# Designing a nanobody against a Streptococcus parauberis protein

The target is a conserved domain protein from Streptococcus parauberis.

Target sequence: MKREKIPSQLVESIGWENEIVEIQFLNGYIHRFQDIPKIYFDELMLNITDEKIHDFATNNAGSRVRKERR

Starting nanobody, numbered sequentially along the chain: QVQLVESGGGLVQAGGSLRLSCAASGSILSIKAGGWYRQAPGKERELVAAITSGGSTDYADSVKGRFTISRDNAKNTVYLQMNSLKPEDTAVYYCNFFIRIRGGGSPVNRQYWGKGTPVTVSS

A model of the two together, with the target as the first chain:
Amino acid sequence: MKREKIPSQLVESIGWENEIVEIQFLNGYIHRFQDIPKIYFDELMLNITDEKIHDFATNNAGSRVRKERR
Amino acid sequence: QVQLVESGGGLVQAGGSLRLSCAASGSILSIKAGGWYRQAPGKERELVAAITSGGSTDYADSVKGRFTISRDNAKNTVYLQMNSLKPEDTAVYYCNFFIRIRGGGSPVNRQYWGKGTPVTVSS
Repeated sequence: MKREKIPSQLVESIGWENEIVEIQFLNGYIHRFQDIPKIYFDELMLNITDEKIHDFATNNAGSRVRKERR
Repeated sequence: QVQLVESGGGLVQAGGSLRLSCAASGSILSIKAGGWYRQAPGKERELVAAITSGGSTDYADSVKGRFTISRDNAKNTVYLQMNSLKPEDTAVYYCNFFIRIRGGGSPVNRQYWGKGTPVTVSS
């Protein structure tokens, strides 16, 4: 999926496609959140801050899929 | 199955107010999130205001302090109060709902769009 770069010291980029949000962290981890409607993503990106990212991840933790490199 | 009915748009002079309504009808269990988008001619559709089931709200910077989103859970309706309107607010306004509905046995969540309601703000 395409991700937008954001000005953050912890997050490199965030994207949405097919009800999946991906958050790419500067430490190399990618967190995927499933079943995220576009309105939730658009609200997240609206005036985005690190606090909004944290709240998003906390509120959607049950949908999270962690991706690791081998 | 589910229809969104928008109302409250029209022509208004700068400095005036409008109240938009978006009512969801059909086989609805709950509305999880609602919002208003707008699209001006030649521009991309943009989120203007959003409200969650918990009542948390968010606004575009261009409308903060002038627009207020609210909801009536009993009527499955979301409102947008637009005050101090400016010509740059001229657009087609679309409501969007993220709705929990009863599927064939288990509840599912689906996104629905309104047909759009034109708002024109004249100087």

Every structure and outcome here is computed rather than measured, with each effect judged by comparing predicted interfaces.

## Round 1: G34W + F98W

With G34W + F98W, the modelled interaction gets weaker. In the starting binder, G34 in CDR1 only grazes the target's I39, while F98 in CDR3 rests against the target's P37 and Y40. The variant has no reliable placement on the target. Two tryptophans may be too much bulk for this patch, though we can't blame either individually.

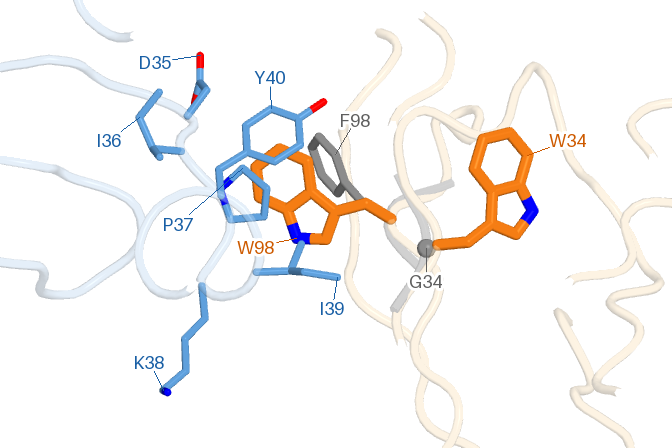
G34W + F98W laid onto the earlier pose near target P37, I39 and Y40, with old side chains gray, new ones orange and target residues blue. Here and below, any dashes link polar atoms that lie close in one sampled model; only those that persist from model to model count as bonds in the text.

## Round 2: D58N

D58N weakens the modelled interaction. The binder's D58, in CDR2, lies against the target's E43 and L46, forming a salt bridge with K52 but sitting close to E43's like charge. Neutral asparagine removes both the repulsion and the salt bridge. Losing the bridge may matter more in this sequence, but the new pose is too uncertain to tell.

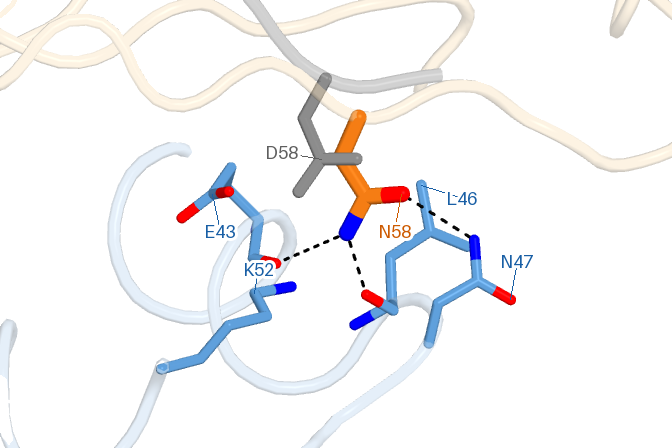
D58N beside target E43, L46, N47 and K52.

## Round 3: D58L

After D58L, the modelled interaction is about as strong as before. The binder docks differently, however: position 58 leaves the target's E43, L46 and K52, and the leucine settles against K38 and I39. Isoleucine and the hydrocarbon stem of lysine are reasonable neighbors for it, but the move brings no gain, so we keep the starting design.

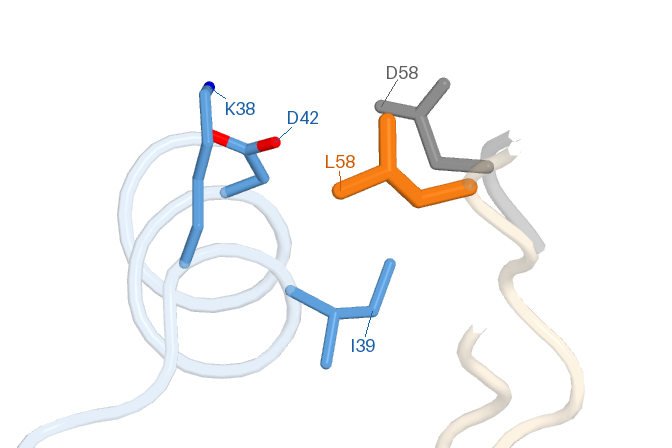
D58L near target K38, I39 and D42, with the old binder laid onto the new pose.

## Round 4: Y59S + F98M

Y59S + F98M gives a weaker modelled interaction. The binder's Y59, in CDR2, hydrogen-bonds to the target's N47 through its backbone, which serine could also do in principle. Methionine replaces F98's flat ring with a flexible chain that may fit the target's P37 and Y40 less well. With two swaps and no dependable pose, that remains a guess.

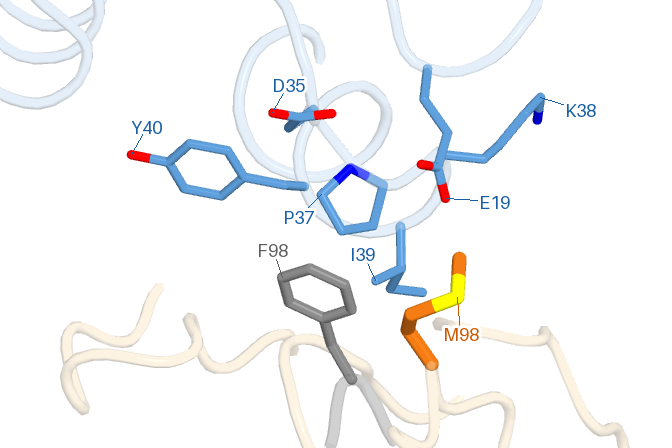
F98M near target P37, I39 and Y40.

## Round 5: G35A + F98L

The modelled interaction weakens with G35A + F98L. The binder's G35, in CDR1, only brushes the target's I39, and alanine adds a methyl group there. Leucine keeps position 98 hydrophobic but gives up the ring that met the target's P37 and Y40. The variant can't be placed with confidence, and either swap could be responsible.

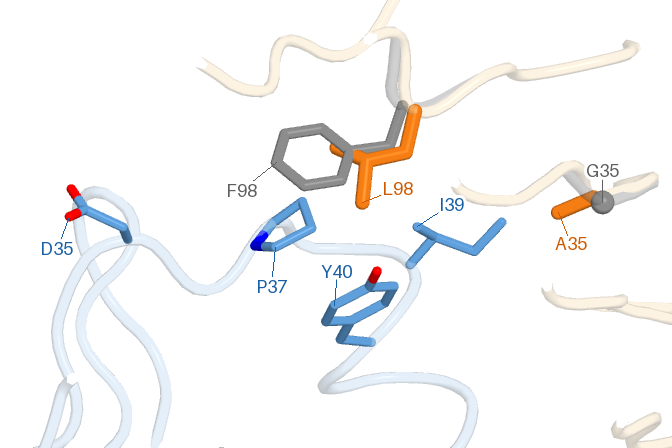
G35A + F98L laid onto the earlier pose near target P37, I39 and Y40.

## Round 6: Q111W

Q111W makes the modelled interaction weaker. The binder's Q111 sits in CDR3 at the rim of the interface, in light contact with the target's P37, K38 and I39. Tryptophan offers more surface to bury, yet no clear pose emerges. A large, rigid ring may be hard to fit here.

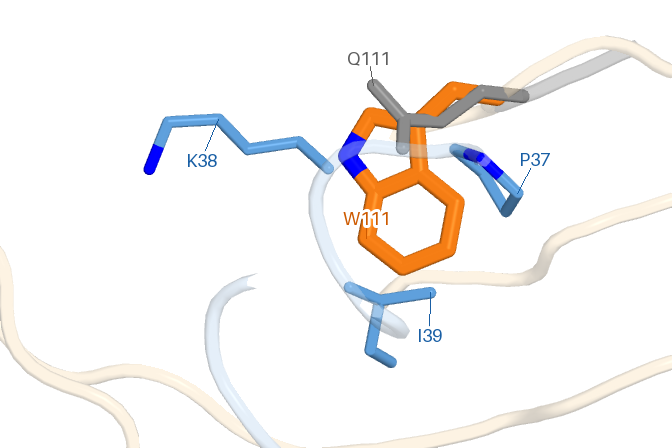
Q111W laid onto the earlier pose beside target P37, K38 and I39.

## Round 7: F98R

On its own, F98R weakens the modelled interaction. Phenylalanine's ring is a natural partner for the target's P37 and Y40, since aromatics pack well against both proline and tyrosine. Arginine brings a flexible, charged side chain to that largely nonpolar spot, which plausibly explains why the prediction no longer settles on a pose.

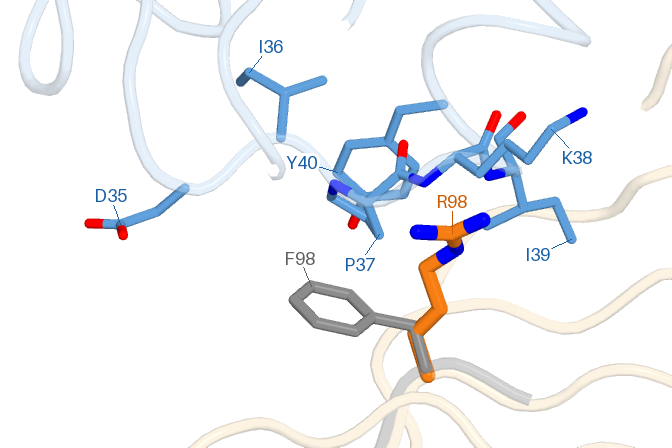
F98R laid onto the earlier pose near target P37, I39 and Y40.

## Round 8: A33Y + N96L

A33Y + N96L leaves the modelled interaction weaker. The binder's A33, in CDR1, sits against the target's Y40, and N96, in CDR3, just reaches I39. More hydrophobic surface looks sensible at both sites, but the resulting pose is unreliable. Tyrosine may crowd Y40, or leucine may fit poorly; the pair can't separate these ideas.

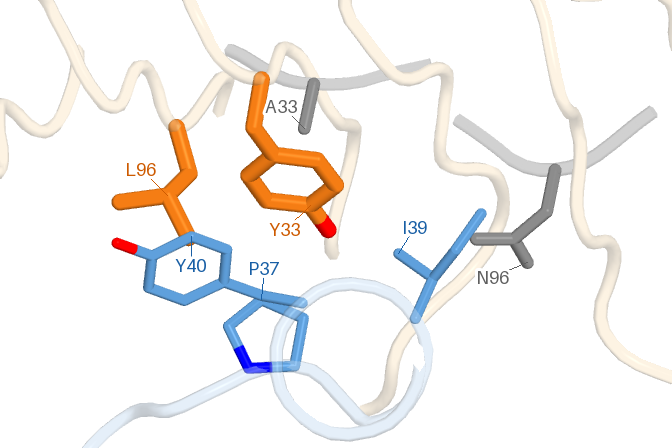
A33Y + N96L near target P37, I39 and Y40.

## Round 9: Y59I + Q111K

With Y59I + Q111K, the modelled interaction barely changes in strength. The binder shifts to another pose, where position 59 loses its backbone hydrogen bond to the target's N47 and has no lasting contact. The new K111 lies against the target's D35 and forms salt bridges with it and E19. The charges match well, but the trade looks even, and neither swap is kept.

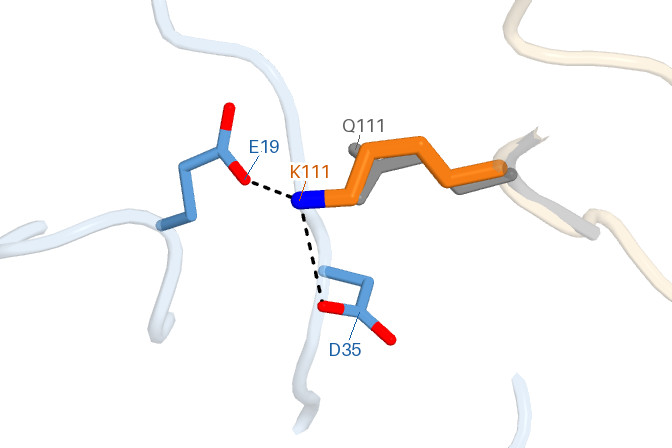
Q111K near target E19 and D35, with the old binder laid onto the new pose.

## Round 10: K32R + Q111Y

A weaker modelled interaction follows K32R + Q111Y. The binder's K32, in CDR1, only skims the target's Y40, and arginine preserves its charge. Tyrosine puts another aromatic ring at the rim by the target's P37, K38 and I39. As with tryptophan, no trustworthy pose results, although K32R could contribute this time.

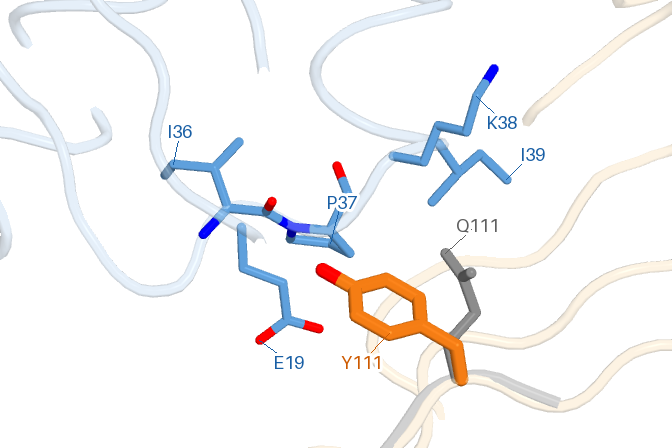
Q111Y laid onto the earlier pose near target P37, K38 and I39.

## Round 11: D58N + Q111T

D58N + Q111T makes the modelled interaction much stronger, and this becomes the best design so far. The binder's N58 still lies against the target's E43 and L46. In place of the K52 salt bridge and the repulsion from E43, it hydrogen-bonds to E43, N47 and the backbone of L46. An amide can donate hydrogen bonds, which a charged aspartate cannot.

The smaller T111 makes only glancing contact with the target's E19 and P37. Meanwhile, the target's I39 gains contact with binder A33 and loses it with binder Y37. Since D58N alone weakened the modelled interaction, the gain seems to need T111, by itself or in combination.

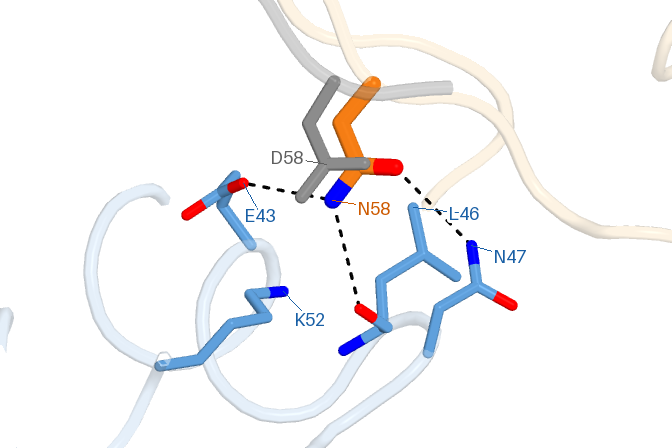
D58N among target E43, L46, N47 and K52.

## Round 12: F98L

Against the new best design, F98L makes the modelled interaction far weaker. The variant loses its well-defined pose, and this time leucine is the only change. Being hydrophobic is apparently not enough at binder position 98: the target's P37 and Y40 seem to need phenylalanine's broad, flat face.

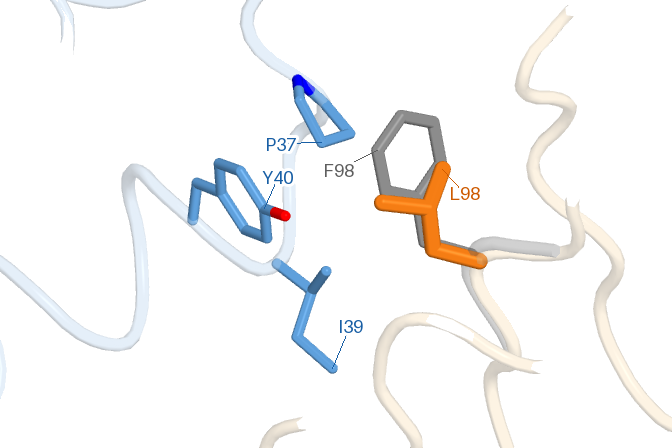
F98L laid onto the earlier pose near target P37, I39 and Y40.

## Round 13: A33G + N58L

The modelled interaction weakens sharply with A33G + N58L. Glycine removes the binder's methyl group from the target's I39 and Y40, while leucine cannot make N58's side-chain hydrogen bonds around E43, L46 and N47. No convincing pose remains. Either loss could matter, though leucine at 58 was tolerated in a different pose in round 3.

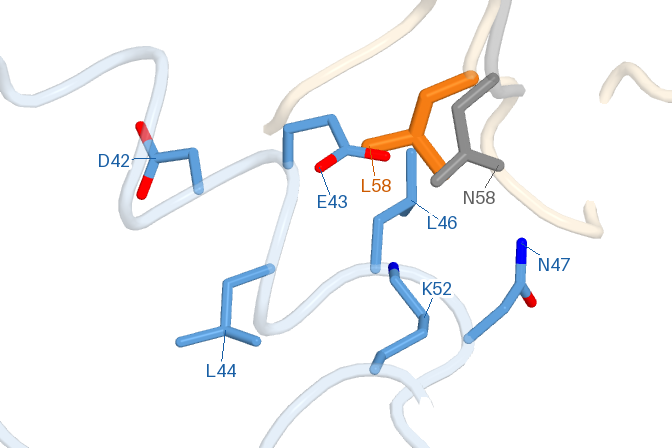
N58L laid onto the earlier pose near target E43, L46, N47 and K52.

## Round 14: A33M + Y59N

A33M + Y59N strengthens the modelled interaction, and both swaps carry forward. The binder's M33 keeps alanine's contacts with the target's I39 and Y40 and also reaches E43. Its long, flexible side chain can plausibly follow the helix surface. Binder Y37 and N96 now nestle against I39 too, while N59 retains the backbone hydrogen bond to the target's N47. The contacts point toward methionine, but it isn't tested alone.

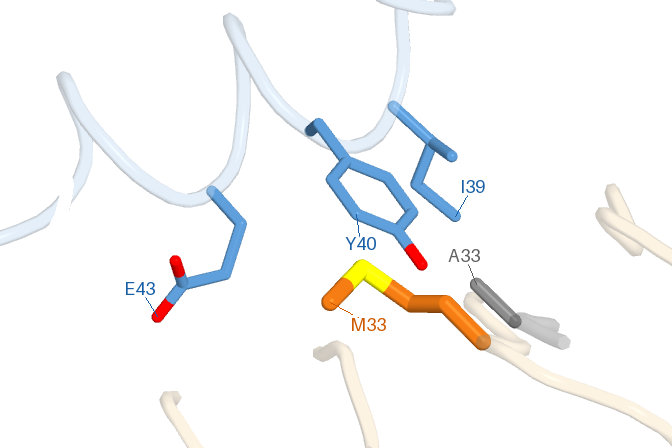
A33M against target I39, Y40 and E43.

## Round 15: N58D + N59Y

N58D + N59Y restores two starting residues and leaves the modelled interaction essentially unchanged. The binder's D58 gives up asparagine's hydrogen bonds and regains both the salt bridge to the target's K52 and the repulsion from E43. Y59 makes the same backbone bond to the target's N47.

We keep the asparagines, but this variant is informative. It differs from the start only by A33M + Q111T, so those two swaps appear sufficient for the predicted gain so far.

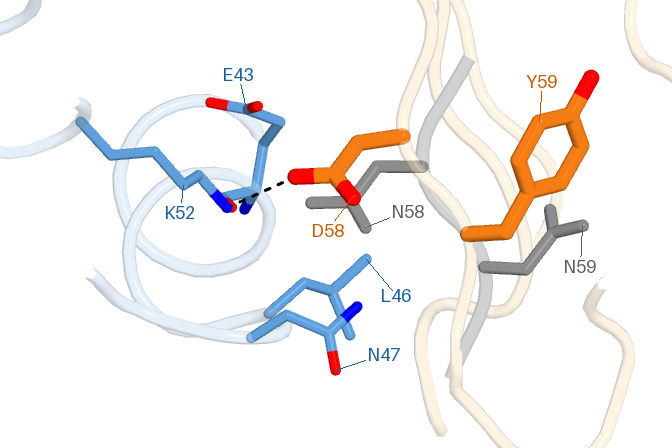
N58D + N59Y beside target E43, L46, N47 and K52.

## Round 16: S106I

With S106I, the modelled interaction gets stronger, and the swap is kept. Neither serine nor isoleucine at this CDR3 position has a persistent contact with the target, so the contacts don't explain the gain. An effect on the loop's shape is possible.

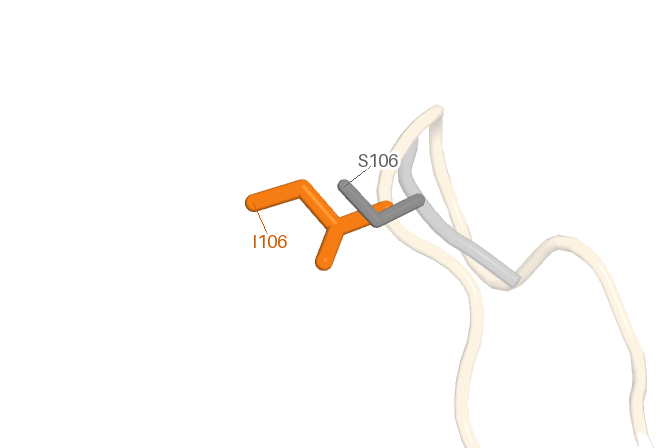
S106I, with no target residue close enough to be drawn.

## What this target wants

The best design overall carries A33M + D58N + Y59N + S106I + Q111T. Its modelled interaction is much stronger than the starting one, and its interface is confidently predicted.

Final nanobody: QVQLVESGGGLVQAGGSLRLSCAASGSILSIKMGGWYRQAPGKERELVAAITSGGSTNNADSVKGRFTISRDNAKNTVYLQMNSLKPEDTAVYYCNFFIRIRGGGIPVNRTYWGKGTPVTVSS

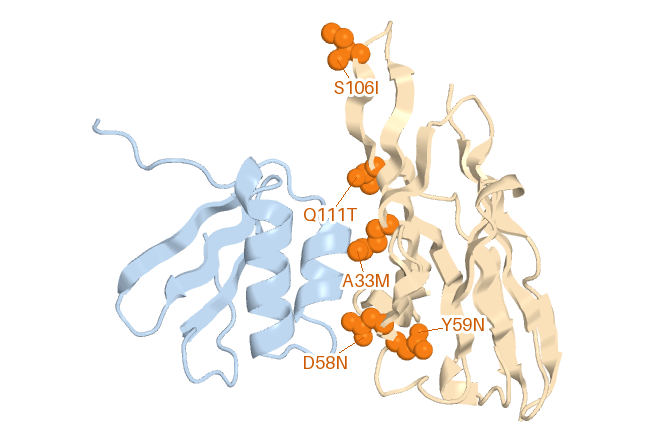
The final complex, with the target pale blue, the binder pale orange and side chains that differ from the start as orange spheres.

The predictions favor a binder that covers the target's helix from I39 to E43 and the flanking loop residues P37, L46 and N47. Phenylalanine at binder position 98, against P37 and Y40, is the clearest preference. Flexible, nonpolar methionine suits position 33, spanning I39, Y40 and E43, with binder N96 also against I39.

The binder's Y37, L47 and A50 were never varied but supply much of the remaining contact. Framework Y37 lies against the target's I39 and hydrogen-bonds to D42, framework L47 covers D42, E43 and L46, and A50 in CDR2 meets E43.

Near the target's E43 and N47, the predictions favor a short polar side chain at binder position 58. Asparagine and aspartate fare similarly once M33 and T111 are present, each tested with a different neighbor at 59, which binds through its backbone. Small threonine suits the rim at 111, and isoleucine helps at 106 for unclear reasons.

The predictions argue against replacing F98, especially with leucine or arginine, and against large aromatics at 111. Bulky rings at 33 or 34 and glycine at 33 also look risky, though each was only tried alongside another swap.